Designing a nanobody against a DUF4864 domain-containing protein

How does a nanobody grip a surface where greasy side chains lie among charged and polar ones? That is the problem posed by the strands, loops and helical stretch of this site on a DUF4864 domain-containing protein from Rhodobacterales. All structures and binding effects described here are computed, not measured.

The target: MIRHYVITLILVLGVGLAGTPRAALAQSAPEIDNRVEATIAAQLEAFRAQDIPRAWSYASPLIQNLFGDQDQFARMVEQGYPMVWHPLTYRFGTARMTQTGVFQQVEVIDRDGQSHLLIYEMVEIAGDWRINGVHYMPQPPASV

The starting nanobody: EVQLVESGGGLVQAGGSLRLSCVASGITDLSDNNAWYRQPPGNERDWVATILGGYPFYADSVKGRFTVSRDNAKNTLYLQMNSLEPEDTATYYCWDYYRGIWGQGTLVTVSS

In silico complex, binder last:
């Protein structure tokens, strides 16, 4: 669009007219913050070590308010997410930037060697990433 | 009573495309966490794709070929399957996580 070039850069003729703003935006798409995986790994390592205060520290304010204290949080994880409570190993998959943070796929291998597919809901609070939820992808049902 | 109903399966030649649909029958809308699974003949049901809050996730075997999407106005989950291979032959099932229900399945047969 010739008009867009003239309007944008008429005062600075020495600067080559950039492509349309759409082209520039497409080339500078946001990247996923590497600290997202580091935060998830730190919480999984805290659970592996049974360091409940540390695992709790990575939970978001929403999760902390939901459970009220570290002991209730720990009981929920132990009962509802045993693969997270005692992980053997884990691997990161696809991450998606969302309007509120990041969804990060994680495969967790439990101590029986079973694979579990999880999606971590991550939010950035005051410059720190926090775990705001874990969405369990169901195991395949037995054949009928 | 809520049921999930899959449709759009059929016979297609390798390299072809199909679009599967899944709709909740009754008054209840699909939740925001839905998935497609498939069961090849004589095998276990395998995960194919998940859409969570509008964000898609895929099994490695289907990345770049399949697209999961949802039309909230139609209360319908879709699976667009392109570049189909004989290994994609399976019964495809829709899953709604929060309701904990499966559909009845739709058969896809990919001929070589």
């Amino acid at each position: 669009m010739i008009r867009h070039y003239v309007i944008t850069l008429i005062l600075v003729l020495g600067v080559g007219l950039a492509g349309t703003p759409r082209a520039a935006l497409a080339q500078s798409a946001p990247e996923i913050d590497n600290r997202v995986e580091a935060t998830i790994a730190a919480q999984l390592e805290a659970f592996r070590a049974q360091d409940i205060p540390r695992a709790w520290s990575y939970a978001s304010p929403l999760i902390q308010n939901l459970f009220g204290d570290q002991d209730q949080f720990a009981r929920m994880v132990e009962q509802g997410y045993p693969m997270v409570w005692h992980p053997l190993t884990y691997r990161f998959g696809t991450a998606r930037m969302t309007q509120t943070g990041v969804f990060q796929q994680v495969e967790v291998i439990d101590r029986d060697g079973q694979s579990h597919l999880l999606i971590y809901e991550m939010v950035e609070i005051a410059g720190d990433w926090r775990i705001n939820g874990v969405h369990y992808m169901p195991q395949p049902p037995a054949s009928v | 009573e809520v049921q999930l109903v899959e449709s759009g399966g059929g016979l297609v030649q390798a390299g072809g495309s199909l679009r599967l649909s899944c709709v909740a029958s009754g008054i209840t809308d699909l939740s925001d966490n839905n998935a497609w699974y498939r069961q090849p003949p004589g095998n276990e049901r395998d995960w194919v794709a998940t859409i969570l809050g509008g964000y898609p996730f895929y099994a490695d075997s289907v990345k770049g070929r399949f697209t999961v999407s949802r039309d909230n106005a139609k209360n319908t989950l879709y699976l667009q399957m392109n570049s189909l291979e004989p290994e994609d032959t399976a019964t495809y099932y829709c899953w709604d996580y929060y309701r904990g229900i499966w559909g009845q399945g739709t058969l896809v047969t990919v001929s070589s």

Numbering is sequential along each chain. Each variant is built from and compared with the current lead, initially this starting nanobody. All mutations are in the binder, whose variable loops are called CDRs.

What happens on changing phenylalanine 57 to leucine in CDR2? Result: the mutation is expected to reduce affinity sharply. Phe57 lies against target Thr94, Arg96, Phe103, Gln105 and Ile119. With leucine, the nanobody docks differently, and this position meets target Leu66, Phe67 and Gln72. The broad ring probably anchors the original arrangement.

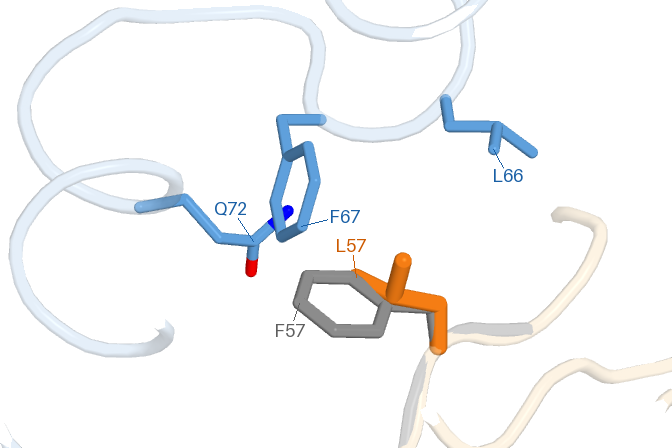
Phenylalanine 57 (gray) to leucine (orange) near target Leu66, Phe67 and Gln72 (blue), with the old binder overlaid on the new pose. Only one of the repeated predictions is pictured each time, with dashes for its possible hydrogen bonds; a bond that most other predictions lack is treated as absent in the text.

What about leucine 52 to tyrosine, in the same loop? Result: the predicted effect is strongly negative. Leu52 nestles against target Phe103, Ile119 and His135, whereas the variant cannot be placed reliably. A long, hydroxyl-tipped ring may be too bulky here.

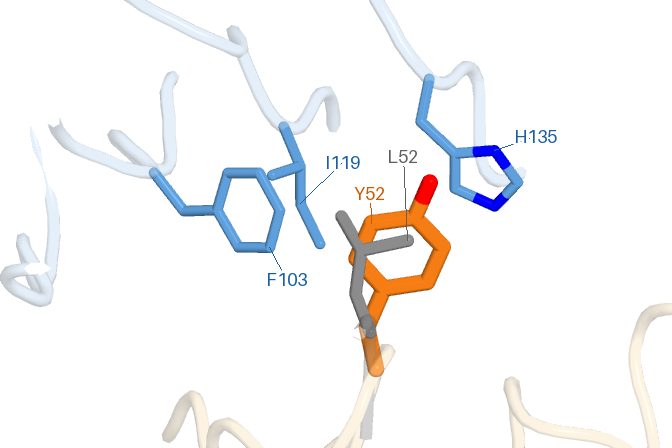
Leucine 52 to tyrosine, with target Phe103, Ile119 and His135.

How do leucine 52 to proline, tyrosine 55 to phenylalanine and tyrosine 98 to tryptophan fare together? Result: they are predicted to diminish binding greatly. In the current lead, Tyr55 of CDR2 touches target Arg96, Thr98 and Phe103 and hydrogen-bonds to the Gln99 backbone, while Tyr98 of CDR3 has no lasting partner. The variant finds no convincing placement. Proline could distort the loop and phenylalanine lacks a hydroxyl, but no single cause can be picked out.

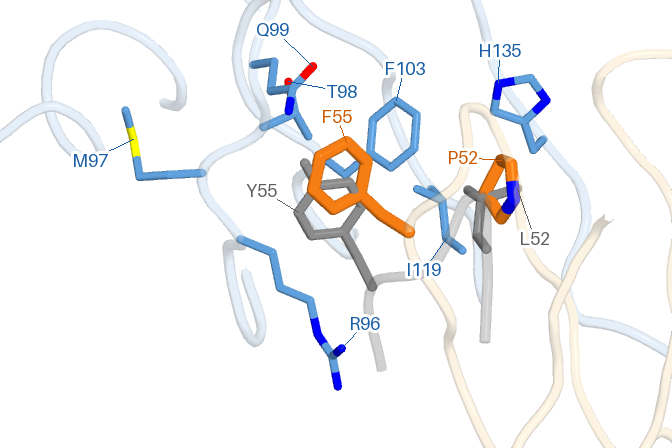
Tyrosine 55 to phenylalanine and leucine 52 to proline, near target Arg96, Gln99, Phe103 and Ile119.

What if tyrosine 55 to phenylalanine is paired with tryptophan 95 to tyrosine? Result: the pair is expected to reduce affinity severely. Besides removing the hydroxyl at binder position 55, it shrinks the CDR3 ring that rests on target Pro138. No dependable complex emerges, and either mutation could be responsible.

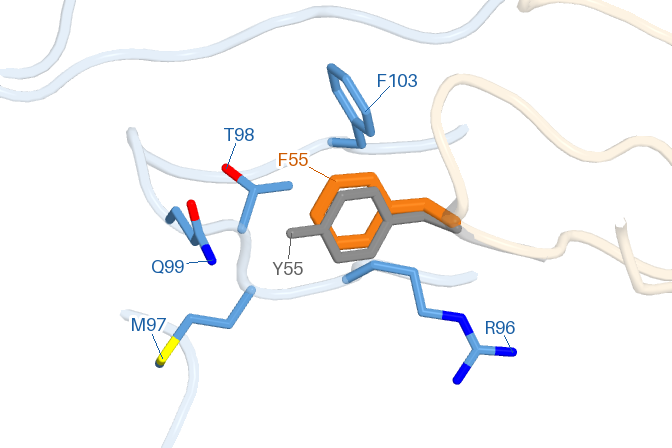
Tyrosine 55 to phenylalanine, overlaid on the earlier pose beside target Arg96, Thr98, Gln99 and Phe103.

What does glycine 53 to arginine do in CDR2? Result: it is predicted to boost binding, and this variant becomes the current lead. Glycine has no steady partner, but arginine leans on target Phe103 and forms a salt bridge with Glu121. Binder Tyr97 also gains contact with target Pro138, and binder Tyr98 hydrogen-bonds to target His135. Pairing opposite charges plausibly contributes to the gain.

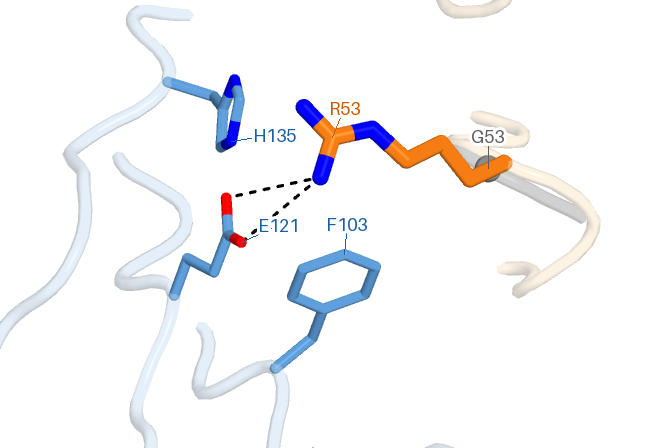
Glycine 53 to arginine, with target Phe103, Glu121 and His135.

What follows from leucine 52 to valine with tyrosine 55 to histidine? Result: the predicted effect is large and negative. Both original side chains touch target Phe103, both replacements are smaller, and the variant has no trustworthy docking. Thinner coverage of that ring may matter, though the two effects cannot be separated here.

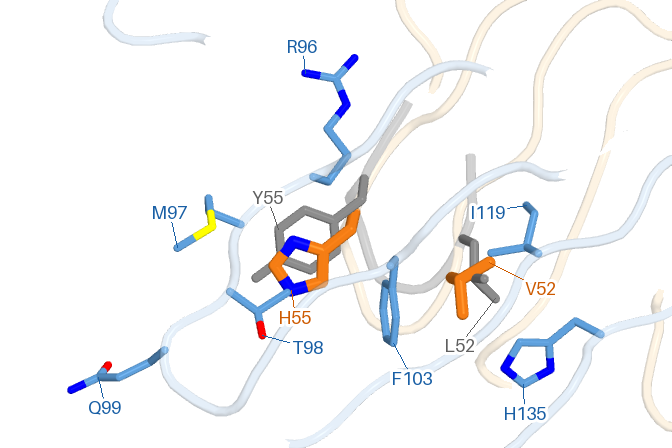
Tyrosine 55 to histidine and leucine 52 to valine, near target Arg96, Thr98, Phe103 and Ile119.

How does leucine 52 to isoleucine compare? Result: predicted affinity is about unchanged, and the current lead stays. Isoleucine meets the same target residues, Phe103, Ile119 and His135, as seems reasonable for an equally sized hydrocarbon. The nanobody shifts, bringing its Tyr37 against target Pro138 but losing other contacts, including that of its Trp47 with target Met137.

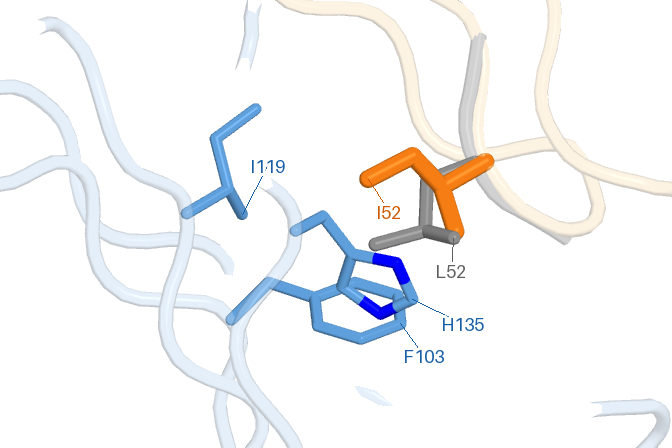
Leucine 52 to isoleucine near target Phe103, Ile119 and His135, with the old binder overlaid on the new pose.

And leucine 52 to isoleucine together with proline 56 to threonine and tyrosine 97 to valine? Result: the combination is expected to enhance affinity, and all three mutations are carried forward. Position 52 keeps its partners, and Thr56 retains proline's backbone hydrogen bond to target Arg96. In CDR3, Val97 meets target Met137, whereas tyrosine touches Pro138. Among other adjustments, binder Asn33 replaces Tyr98 in hydrogen bonding to target His135. Since isoleucine alone is neutral, the gain probably involves one or both of its companions.

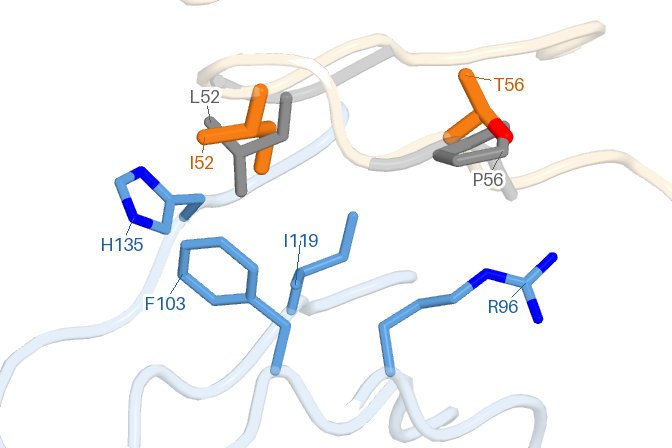
Leucine 52 to isoleucine and proline 56 to threonine, with target Arg96, Phe103, Ile119 and His135.

What comes of arginine 53 to glycine, tyrosine 55 to alanine and tyrosine 98 to lysine? Result: this set is predicted to diminish binding steeply. The salt bridge to target Glu121 disappears, and Gly53 only grazes target Thr98 and Phe103. Ala55 still reaches target Phe103, while Lys98, like the tyrosine it replaces, has no stable contact. Hydrogen bonds to target His135 and Thr94 also vanish, so several losses may add up.

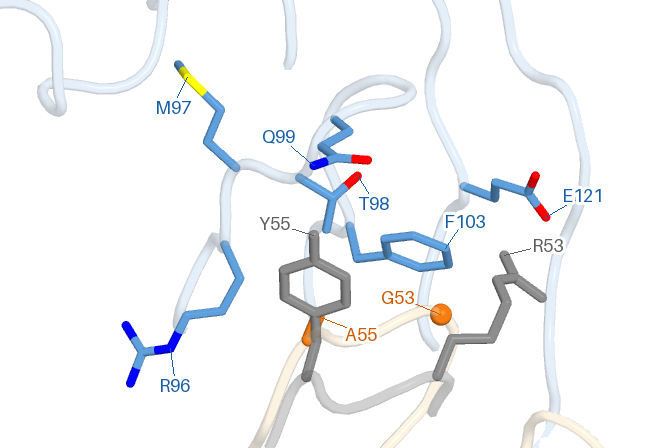
Tyrosine 55 to alanine and arginine 53 to glycine, near target Arg96, Thr98, Phe103 and Glu121.

What does arginine 53 to glycine do alone? Result: the predicted effect is strongly negative. Without the side chain that pairs with target Glu121, the nanobody's placement becomes uncertain. In this background, the return to glycine is enough to cause a large predicted loss.

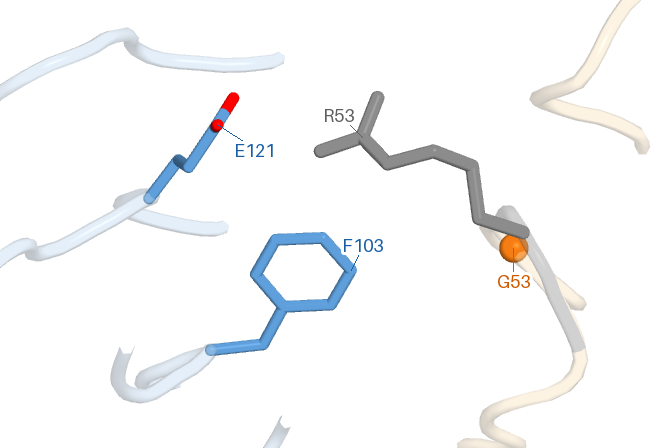
Arginine 53 to glycine, with target Phe103 and Glu121.

How about asparagine 33 to alanine in CDR1 with glycine 100 to glutamate in CDR3? Result: the predicted effect is positive, and both mutations join the current lead. Ala33 gives up the hydrogen bond to target His135. Glu100, where glycine has no regular partner, forms a salt bridge with target Arg3 and rests against His4. This hold on the helix is a plausible explanation, but neither mutation is tested alone.

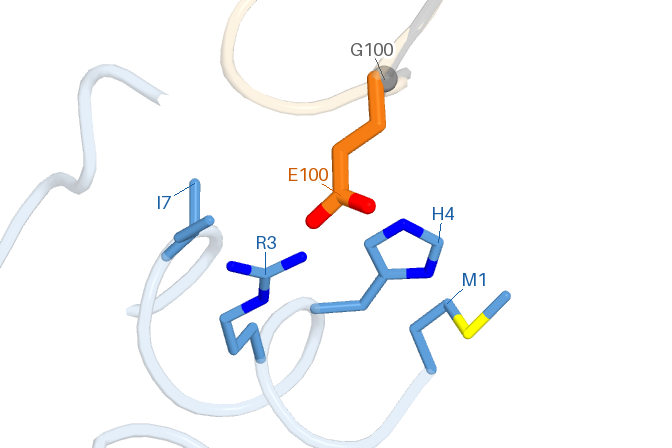
Glycine 100 to glutamate near target Met1, Arg3, His4 and Ile7, with the old binder overlaid on the new pose.

What is the effect of phenylalanine 57 to tyrosine? Result: it is expected to reduce affinity greatly. The ring still meets target Thr94, Arg96 and Ile119 and adds Gln105, but trades packing against Phe103 for a hydrogen bond to its backbone. Binder Trp47 and Glu100 lose their contacts with target Met137 and His4, respectively. Accommodating the hydroxyl may cost more than the new bond repays.

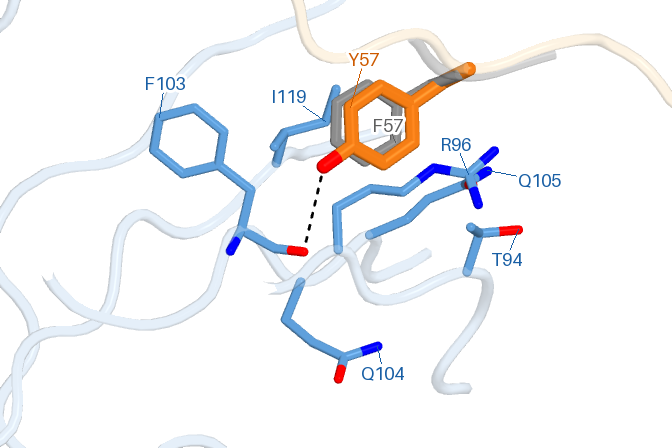
Phenylalanine 57 to tyrosine, near target Thr94, Arg96, Phe103, Gln105 and Ile119.

What happens with arginine 53 to aspartate, tyrosine 55 to alanine and tyrosine 98 to lysine? Result: predicted binding holds roughly level, and the mutations are not kept. Asp53 touches target Phe103 instead of bridging to Glu121. Ala55 keeps target Arg96 and Phe103 but loses Thr98. Binder Tyr98, which now lies against target Ile7, Thr8 and His135, gives way to a lysine that merely brushes His135. The contacts do not explain why these losses are tolerated, but the Glu121 bridge is evidently not always required.

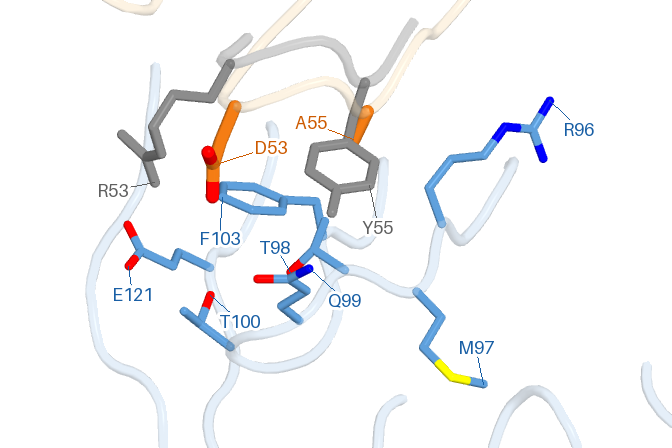
Tyrosine 55 to alanine and arginine 53 to aspartate, near target Arg96, Thr98, Phe103 and Glu121.

How does isoleucine 52 to valine fare? Result: the predicted effect is neutral, and isoleucine stays. The shorter side chain holds target Phe103 but no longer reaches Ile119 or His135. This tolerance casts suspicion on histidine 55 in the earlier valine variant, although the background has since changed.

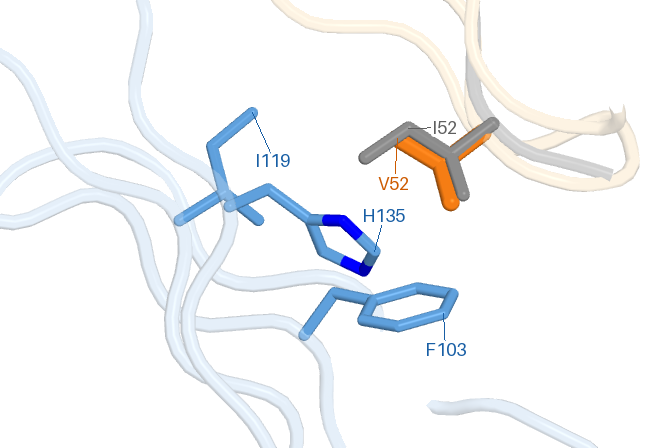
Isoleucine 52 to valine, with target Phe103, Ile119 and His135.

What about alanine 35 to aspartate in CDR1? Result: it is predicted to diminish binding severely. Alanine lightly touches target Met137, and aspartate only skims Met137 and His135. Meanwhile, binder Tyr37 loses its packing against target Pro138, and binder Val97 parts from Met137. A charge without a clear partner is probably costly beside this greasy patch.

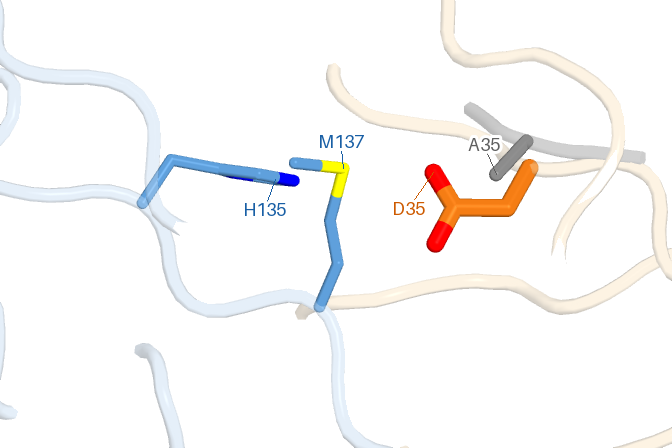
Alanine 35 to aspartate, with target His135 and Met137.

What does isoleucine 52 to phenylalanine bring? Result: it is expected to reduce affinity. The ring keeps target Phe103, Ile119 and His135 and adds Met137, but the nanobody shifts. Its framework Tyr37 leaves target Pro138 for Gln139, and its Trp47 loses Met137. Extra bulk seems to gain local contact at the expense of the wider fit.

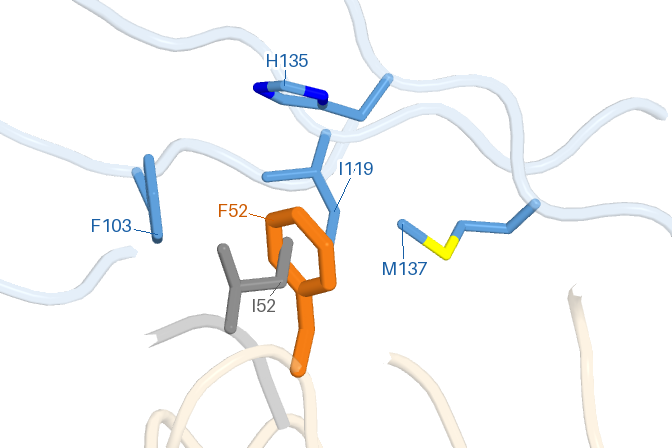
Isoleucine 52 to phenylalanine, with target Phe103, Ile119, His135 and Met137.

How do threonine 56 to asparagine, valine 97 to isoleucine and tyrosine 98 to aspartate act together? Result: expected affinity is much the same, so the current lead stands. Asn56 preserves the backbone bond to target Arg96, and Ile97 still meets target Met137. Asp98 exchanges packing against target Ile7, Thr8 and His135 for a backbone hydrogen bond to His4, perhaps an even trade.

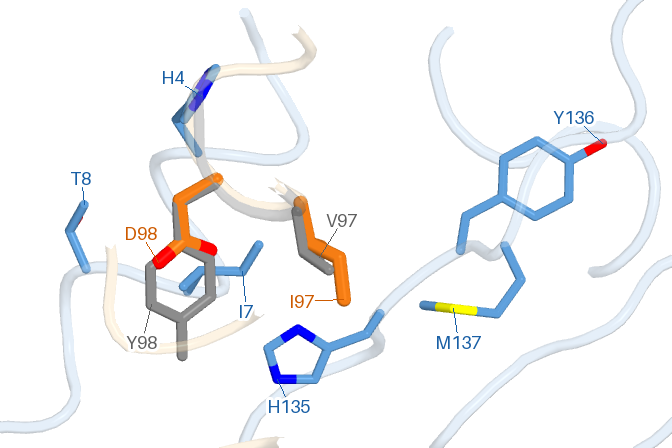
Tyrosine 98 to aspartate and valine 97 to isoleucine, near target His4, Ile7, Thr8, His135 and Met137.

The best design overall carries Ala33, Ile52, Arg53, Thr56, Val97 and Glu100. It is predicted to bind far better than the starting nanobody, with a confidently modelled interface.

Its sequence: EVQLVESGGGLVQAGGSLRLSCVASGITDLSDANAWYRQPPGNERDWVATIIRGYTFYADSVKGRFTVSRDNAKNTLYLQMNSLEPEDTATYYCWDVYREIWGQGTLVTVSS

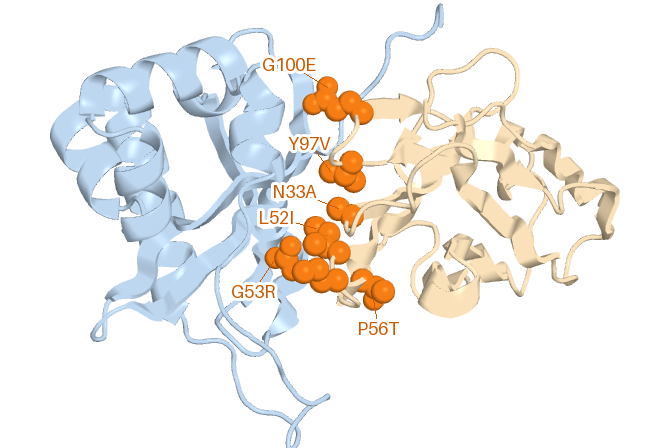
The whole final complex, with the target pale blue, the binder pale orange and the side chains that differ from the start as orange spheres.

What, then, does this target want? The predictions favor a closely fitted hydrophobic center over target Phe103 and Ile119, supplied by phenylalanine at binder position 57 and a branched aliphatic side chain at 52. Alongside, binder Trp47, Thr50 and Val97 cover target Met137, while binder Tyr37, Arg45, Trp95 and Trp102 meet the loop bearing target Pro138 and Pro140, though none of these is tested alone.

Around that center, the predictions favor arginine over glycine at binder position 53, facing target Glu121, although aspartate is tolerated in one combination. They also favor binder Glu100, facing target Arg3, when introduced with Ala33. Binder position 56 bonds through its backbone and, like 98, accepts varied side chains. Tyrosine is the cautious choice at 55, where replacements are seen only in combinations. The changes to avoid are leucine or tyrosine at 57, aromatic rings at 52, a return to glycine at 53 and aspartate at 35.